The target is a DUF59 domain-containing protein from Archaea, possibly one domain of a longer chain. Its site combines a largely hydrophobic helical surface with neighboring loops and several charged side chains.

Target sequence: MSARQRALQQRLAKRLRAWQDPHGGAPFVERVEQIDLGEEGQCRLTVRPSRPHCPCCLYDLEALRDALLSIRGVQSVELRVTGVPEPALWERALNPTA

Starting binder, a helical minibinder of 79 residues: NPLANFTRRQRRVYRNALAFVERFLAERLGPRRARRAVRFLEHLLRDPRVLEEPVRDFEAWLGRRDPRAQRRFRAALAA

The target's helices present P55, C56, L58, Y59, L89, W90, A93 and L94, along with acidic E62 and D66. Its loops contribute residues including P22, H23, R51, H53, C54 and E86. All structures and binding effects here are computed, with none tested by experiment. Each mutant is made from, and compared with, the baseline, meaning the best design so far.

Binder A37, in helix 2, rests against target L58. Does A37→L leave affinity intact?

Prediction: Affinity actually rises sharply, and this mutant becomes the baseline. Leucine reaches target E62 and A93, while binder R36 gains contact with target P96 and binder L41 with target L58. The larger side chain probably fills space that alanine leaves empty.

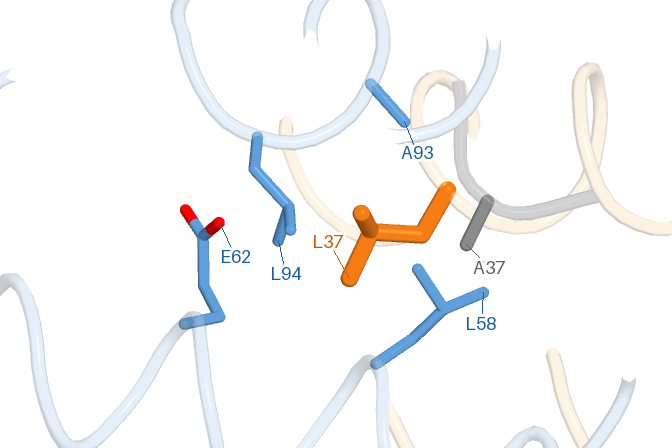
A37→L with target L58, E62, A93 and L94; the old side chain is gray, the new one orange and the target's residues blue. Only one of the repeated predictions is pictured each time, with dashes for its possible hydrogen bonds; the text counts only contacts that most of the models share.

Binder R65, in helix 3, hydrogen-bonds to the backbone of target P22. Is the R65→M mutant going to bind worse?

Prediction: Yes, far worse. The mutant cannot be placed reliably on the target, so its contacts are unknown. Methionine's side chain cannot donate that hydrogen bond, which may help anchor the binder.

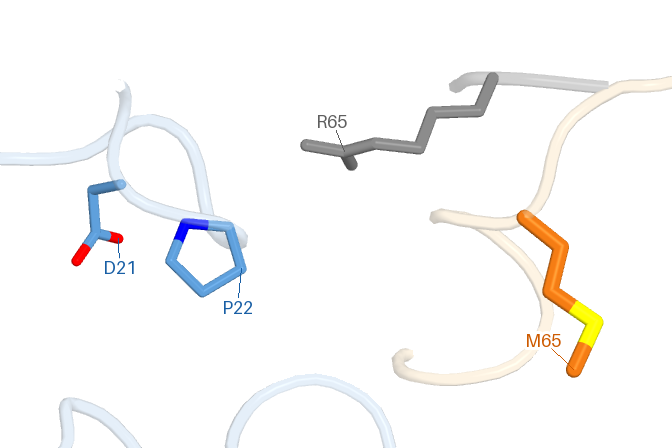
R65→M, laid onto the baseline's pose, with target D21 and P22.

Binder P54, in helix 3, touches target H53. Should P54→A be considered a gain-of-binding replacement?

Prediction: Yes, it gains binding and joins the baseline. Alanine still touches H53, and binder R64 gains a hydrogen bond to target H23, though binder R33 stops packing against target E62. Removing the rigid proline may let the helix settle differently.

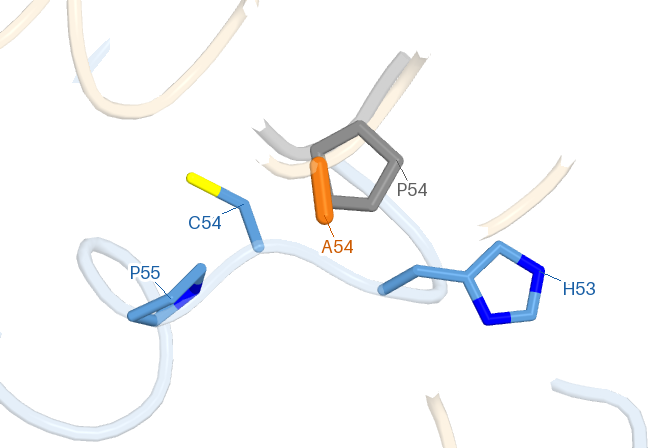
P54→A with target H53, C54 and P55.

In helix 1, binder L25 lies against target Y59. Does L25→I undermine what the baseline does well?

Prediction: No, it keeps pace, and the baseline stands. Isoleucine retains Y59, which binder F24 now touches too, suggesting that either branching pattern fits.

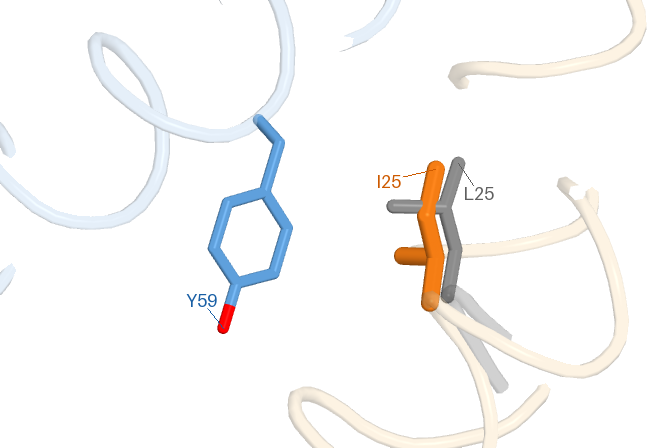
L25→I with target Y59.

Binder W61, in helix 3, meets target P22, C56 and Y59. True or false: W61→F strengthens binding?

Prediction: False; binding is essentially unchanged, so tryptophan stays. Phenylalanine meets the same residues, and a smaller aromatic ring appears sufficient.

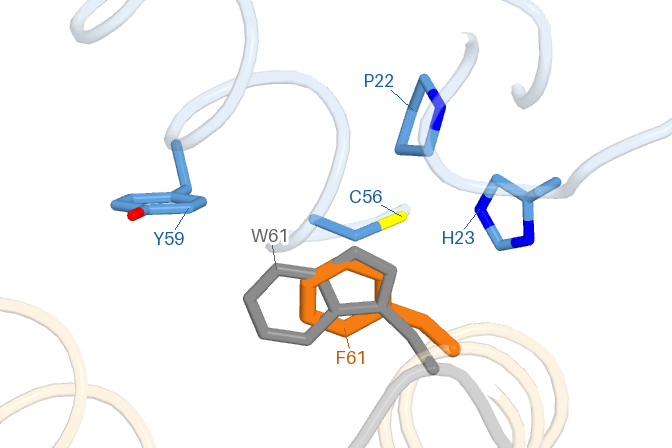
W61→F with target P22, H23, C56 and Y59.

Binder R28, in helix 1, leans on target Y59. Does affinity survive R28→L?

Prediction: Yes, it is about the same, and the baseline keeps arginine. Leucine also leans on Y59, so this contact probably depends more on carbon atoms than on charge.

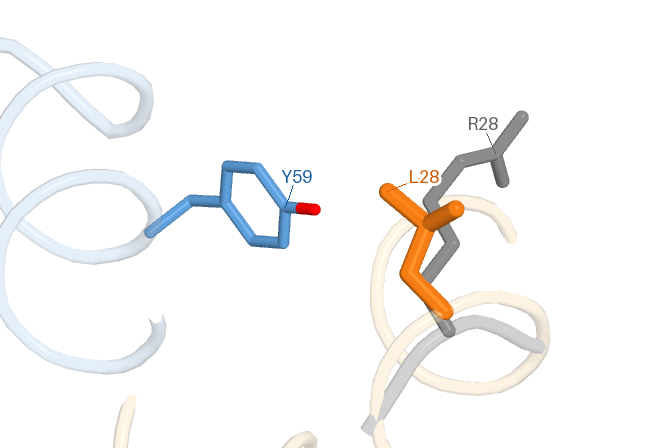
R28→L with target Y59.

Binder R36, in helix 2, forms a salt bridge with target E62, hydrogen-bonds to the backbone of A93 and touches A93 and P96, though it lies near the target's positive R65. Will R36→N bind worse?

Prediction: Yes, worse. Asparagine makes no lasting target contact, and binder R64 loses its hydrogen bond to target H23. Arginine's reach and charge pairing seem to outweigh any repulsion.

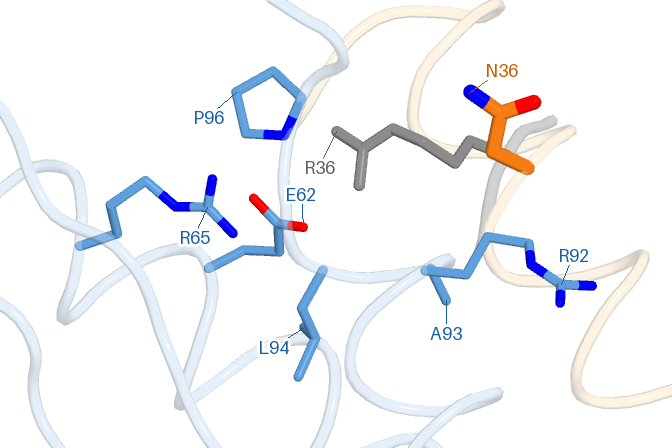
R36→N with target E62, R65, A93 and P96.

Binder L37 now sits among target L58, E62 and A93. Does L37→F count as a gain in binding?

Prediction: No, it loses a great deal. The ring keeps those neighbors, but binder R36 loses target P96 and binder F58 loses target C56. With alanine apparently too small, phenylalanine may be bulky enough to disturb the surrounding fit.

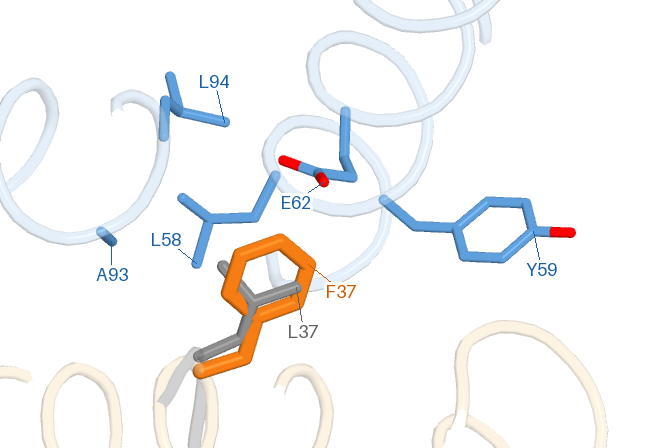
L37→F with target L58, Y59, E62 and A93.

Binder D57, in helix 3, touches target R51 and C54 and forms a salt bridge with R51. Does D57→F undermine the baseline?

Prediction: Yes, binding weakens. Phenylalanine touches both residues but cannot pair with the charge, the likely source of the loss.

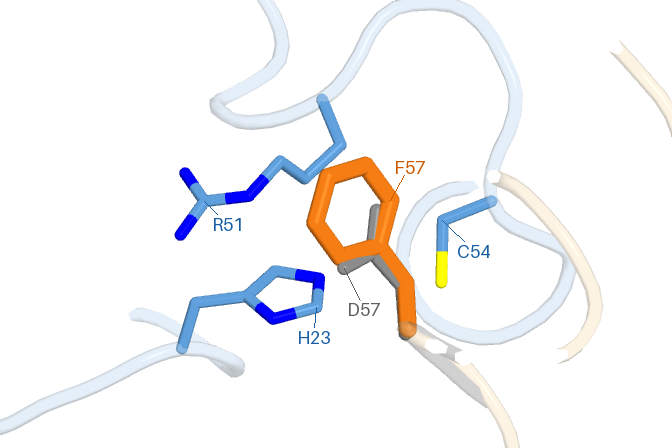
D57→F with target H23, R51 and C54.

Binder F40, in helix 2, covers target L58, L89, W90 and A93. True or false: F40→W strengthens binding?

Prediction: False; binding gets much weaker. Tryptophan keeps L89 and A93 but trades L58 and W90 for target R92, and binder H43 loses a hydrogen bond to target E86. The larger ring probably fits this hydrophobic patch poorly.

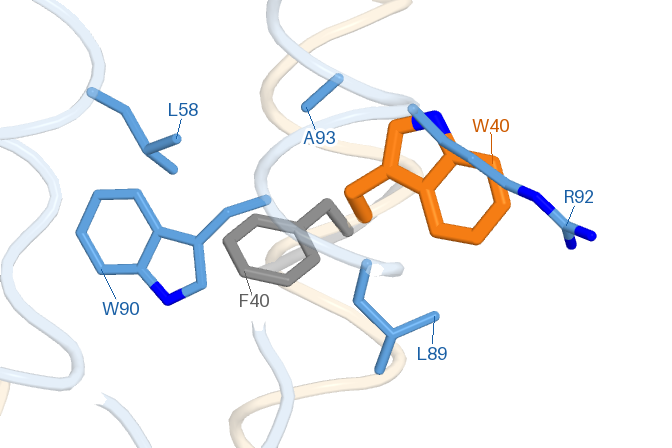
F40→W with target L58, L89, W90, R92 and A93.

Binder L45, in helix 2, only grazes target H53. Does L45→H leave affinity intact?

Prediction: Yes, it holds about level, and leucine stays. Histidine hydrogen-bonds to the H53 backbone and touches target P55. The cost of removing water from a polar group may cancel these gains.

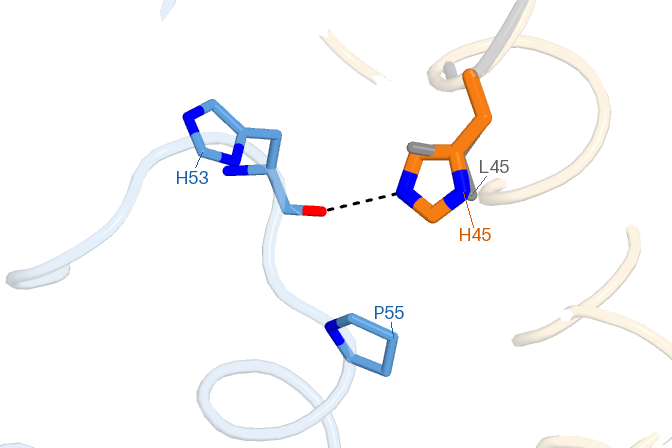
L45→H with target H53 and P55.

Next door, binder L44 rests on target H53. Is L44→T going to bind worse?

Prediction: No, about equally, leaving the baseline unchanged. Threonine merely brushes target H53 and E86, so close packing here seems dispensable in this baseline.

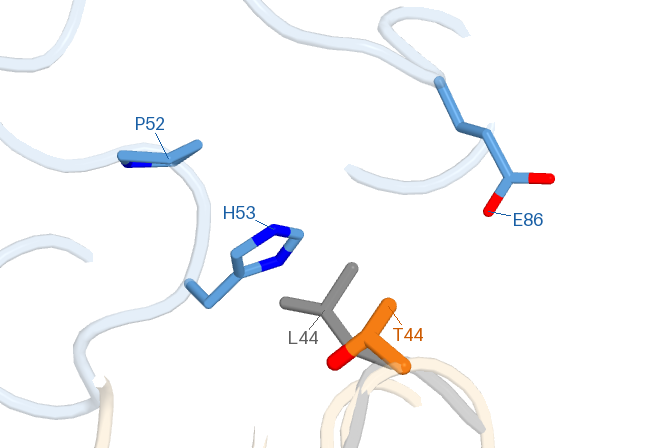
L44→T with target P52, H53 and E86.

Binder L29, in helix 1, spans target Y59 and E62. Should L29→V be considered a gain-of-binding mutant?

Prediction: No, it loses binding heavily. Valine keeps Y59 but appears too short to reach E62. Binder R64 also loses its hydrogen bond to target H23, and new contacts with target H53 do not compensate.

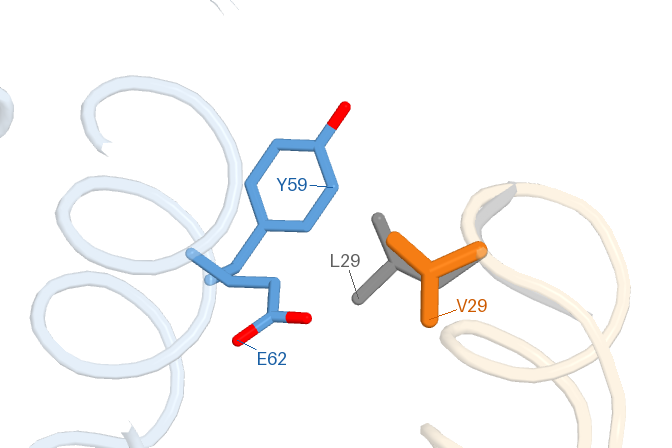
L29→V with target Y59 and E62.

Binder V21, also in helix 1, touches target P55. Does V21→I undermine the baseline's binding?

Prediction: No, it keeps pace, and valine remains. Isoleucine touches the same proline, its extra carbon apparently tolerated without benefit.

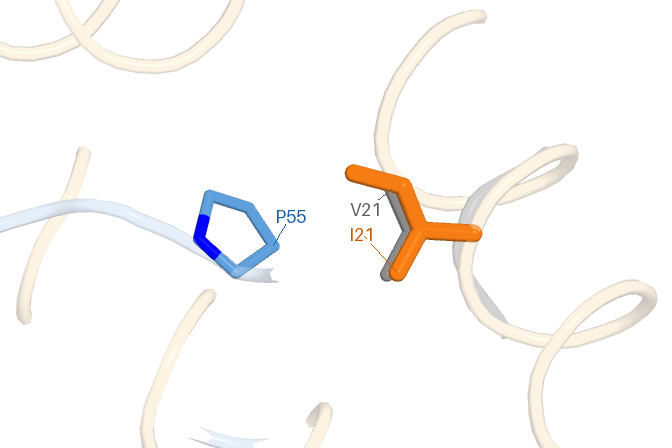
V21→I with target P55.

Return to binder L29, against target Y59 and E62. True or false: L29→D strengthens binding?

Prediction: False; binding gets far weaker. Aspartate retains only Y59, and binder V21, R28 and R36 lose contact with target P55, Y59 and P96, respectively. Like valine it lacks leucine's reach, and its charge may also repel E62.

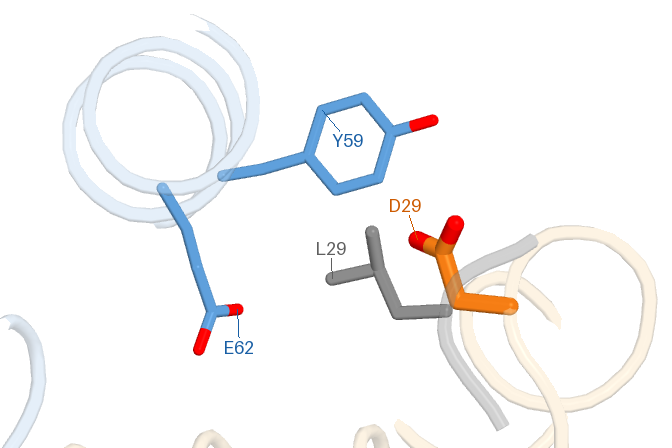
L29→D with target Y59 and E62.

Binder R33, in helix 2, forms salt bridges with target E62 and D66. Does R33→Y preserve affinity?

Prediction: No, affinity drops steeply. Tyrosine touches E62 and hydrogen-bonds to it and to the backbones of target A93 and L94. Yet the original salt bridges vanish, as does the one from binder R36 to E62, suggesting that neutral bonds cannot replace charge pairing here.

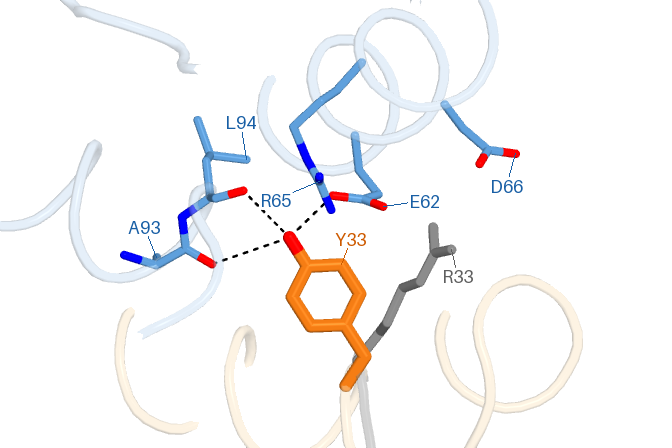
R33→Y with target E62, D66, A93 and L94.

Consider binder D57 again, paired with target R51 and touching C54. Will D57→Y bind worse?

Prediction: Yes, worse. Tyrosine keeps both neighbors without the salt bridge, as phenylalanine does. Its hydroxyl appears to be no substitute for a negative charge.

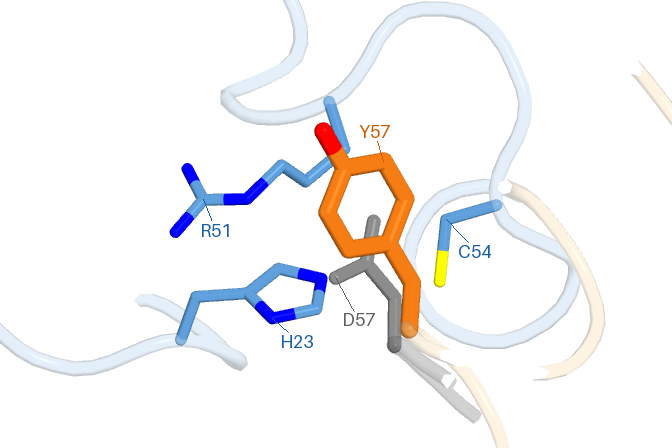
D57→Y with target H23, R51 and C54.

Binder F40 still covers target L58, L89, W90 and A93. Should F40→V count as a gain-of-binding replacement?

Prediction: Yes, it gains binding and enters the baseline. Valine touches only L58 and L89, but binder H43 now packs against target E86, binder L44 against target W90 and binder R33 against target E62. Given the loss with tryptophan, less bulk plausibly lets helix 2 sit more snugly.

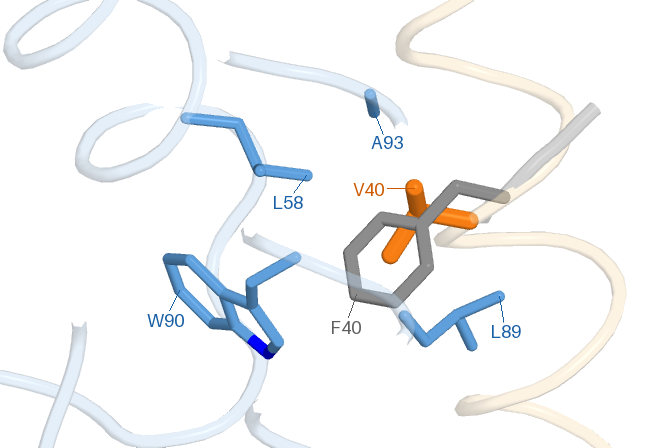
F40→V with target L58, L89, W90 and A93.

In this baseline, binder D57 retains its salt bridge to target R51 and its contact with C54. Does D57→R undermine binding?

Prediction: Yes, severely. Arginine touches both residues but puts a positive charge beside R51, and binder E53 loses contact with target H53. Turning attraction into repulsion probably explains a larger loss than the neutral rings cause.

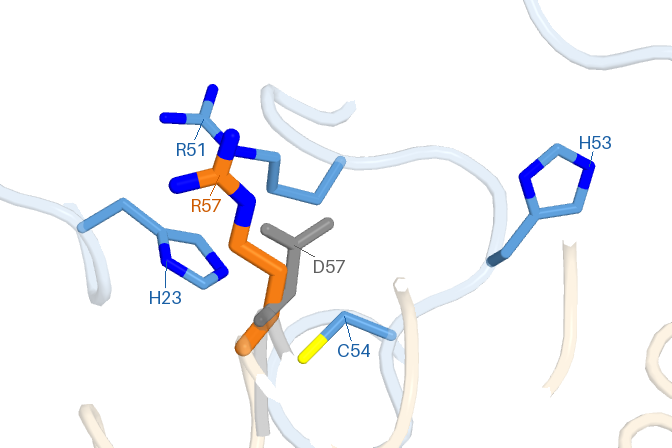
D57→R with target H23, R51, H53 and C54.

The best design overall carries A37→L/F40→V/P54→A. It is predicted to bind far better than the start, and its interface is modeled with confidence.

Final sequence: NPLANFTRRQRRVYRNALAFVERFLAERLGPRRARRLVRVLEHLLRDPRVLEEAVRDFEAWLGRRDPRAQRRFRAALAA

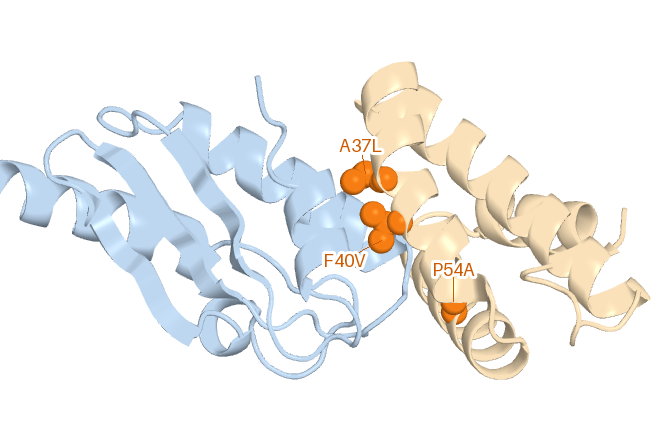
The final complex, with the target pale blue, the binder pale orange and the side chains of A37→L/F40→V/P54→A as orange spheres.

What, then, does this target want from a binder? The predictions favor carefully sized hydrophobic side chains: leucine at binder position 37 against target L58 and E62, valine at 40 against target L58 and L89, and leucine at 29 across target Y59 and E62. They also favor complementary charges, with binder R33 facing target E62 and D66, binder R36 facing E62, and binder D57 facing target R51. Along the target's loops, they prefer alanine to proline at binder position 54, and arginine to methionine at 65, though the structural reason there is uncertain.

Binder positions 21, 25, 28, 44, 45 and 61 each tolerate the one replacement tried. The predictions argue against phenylalanine at 37, tryptophan at 40, a shorter or acidic residue at 29, and giving up the salt bridges, even for new hydrogen bonds.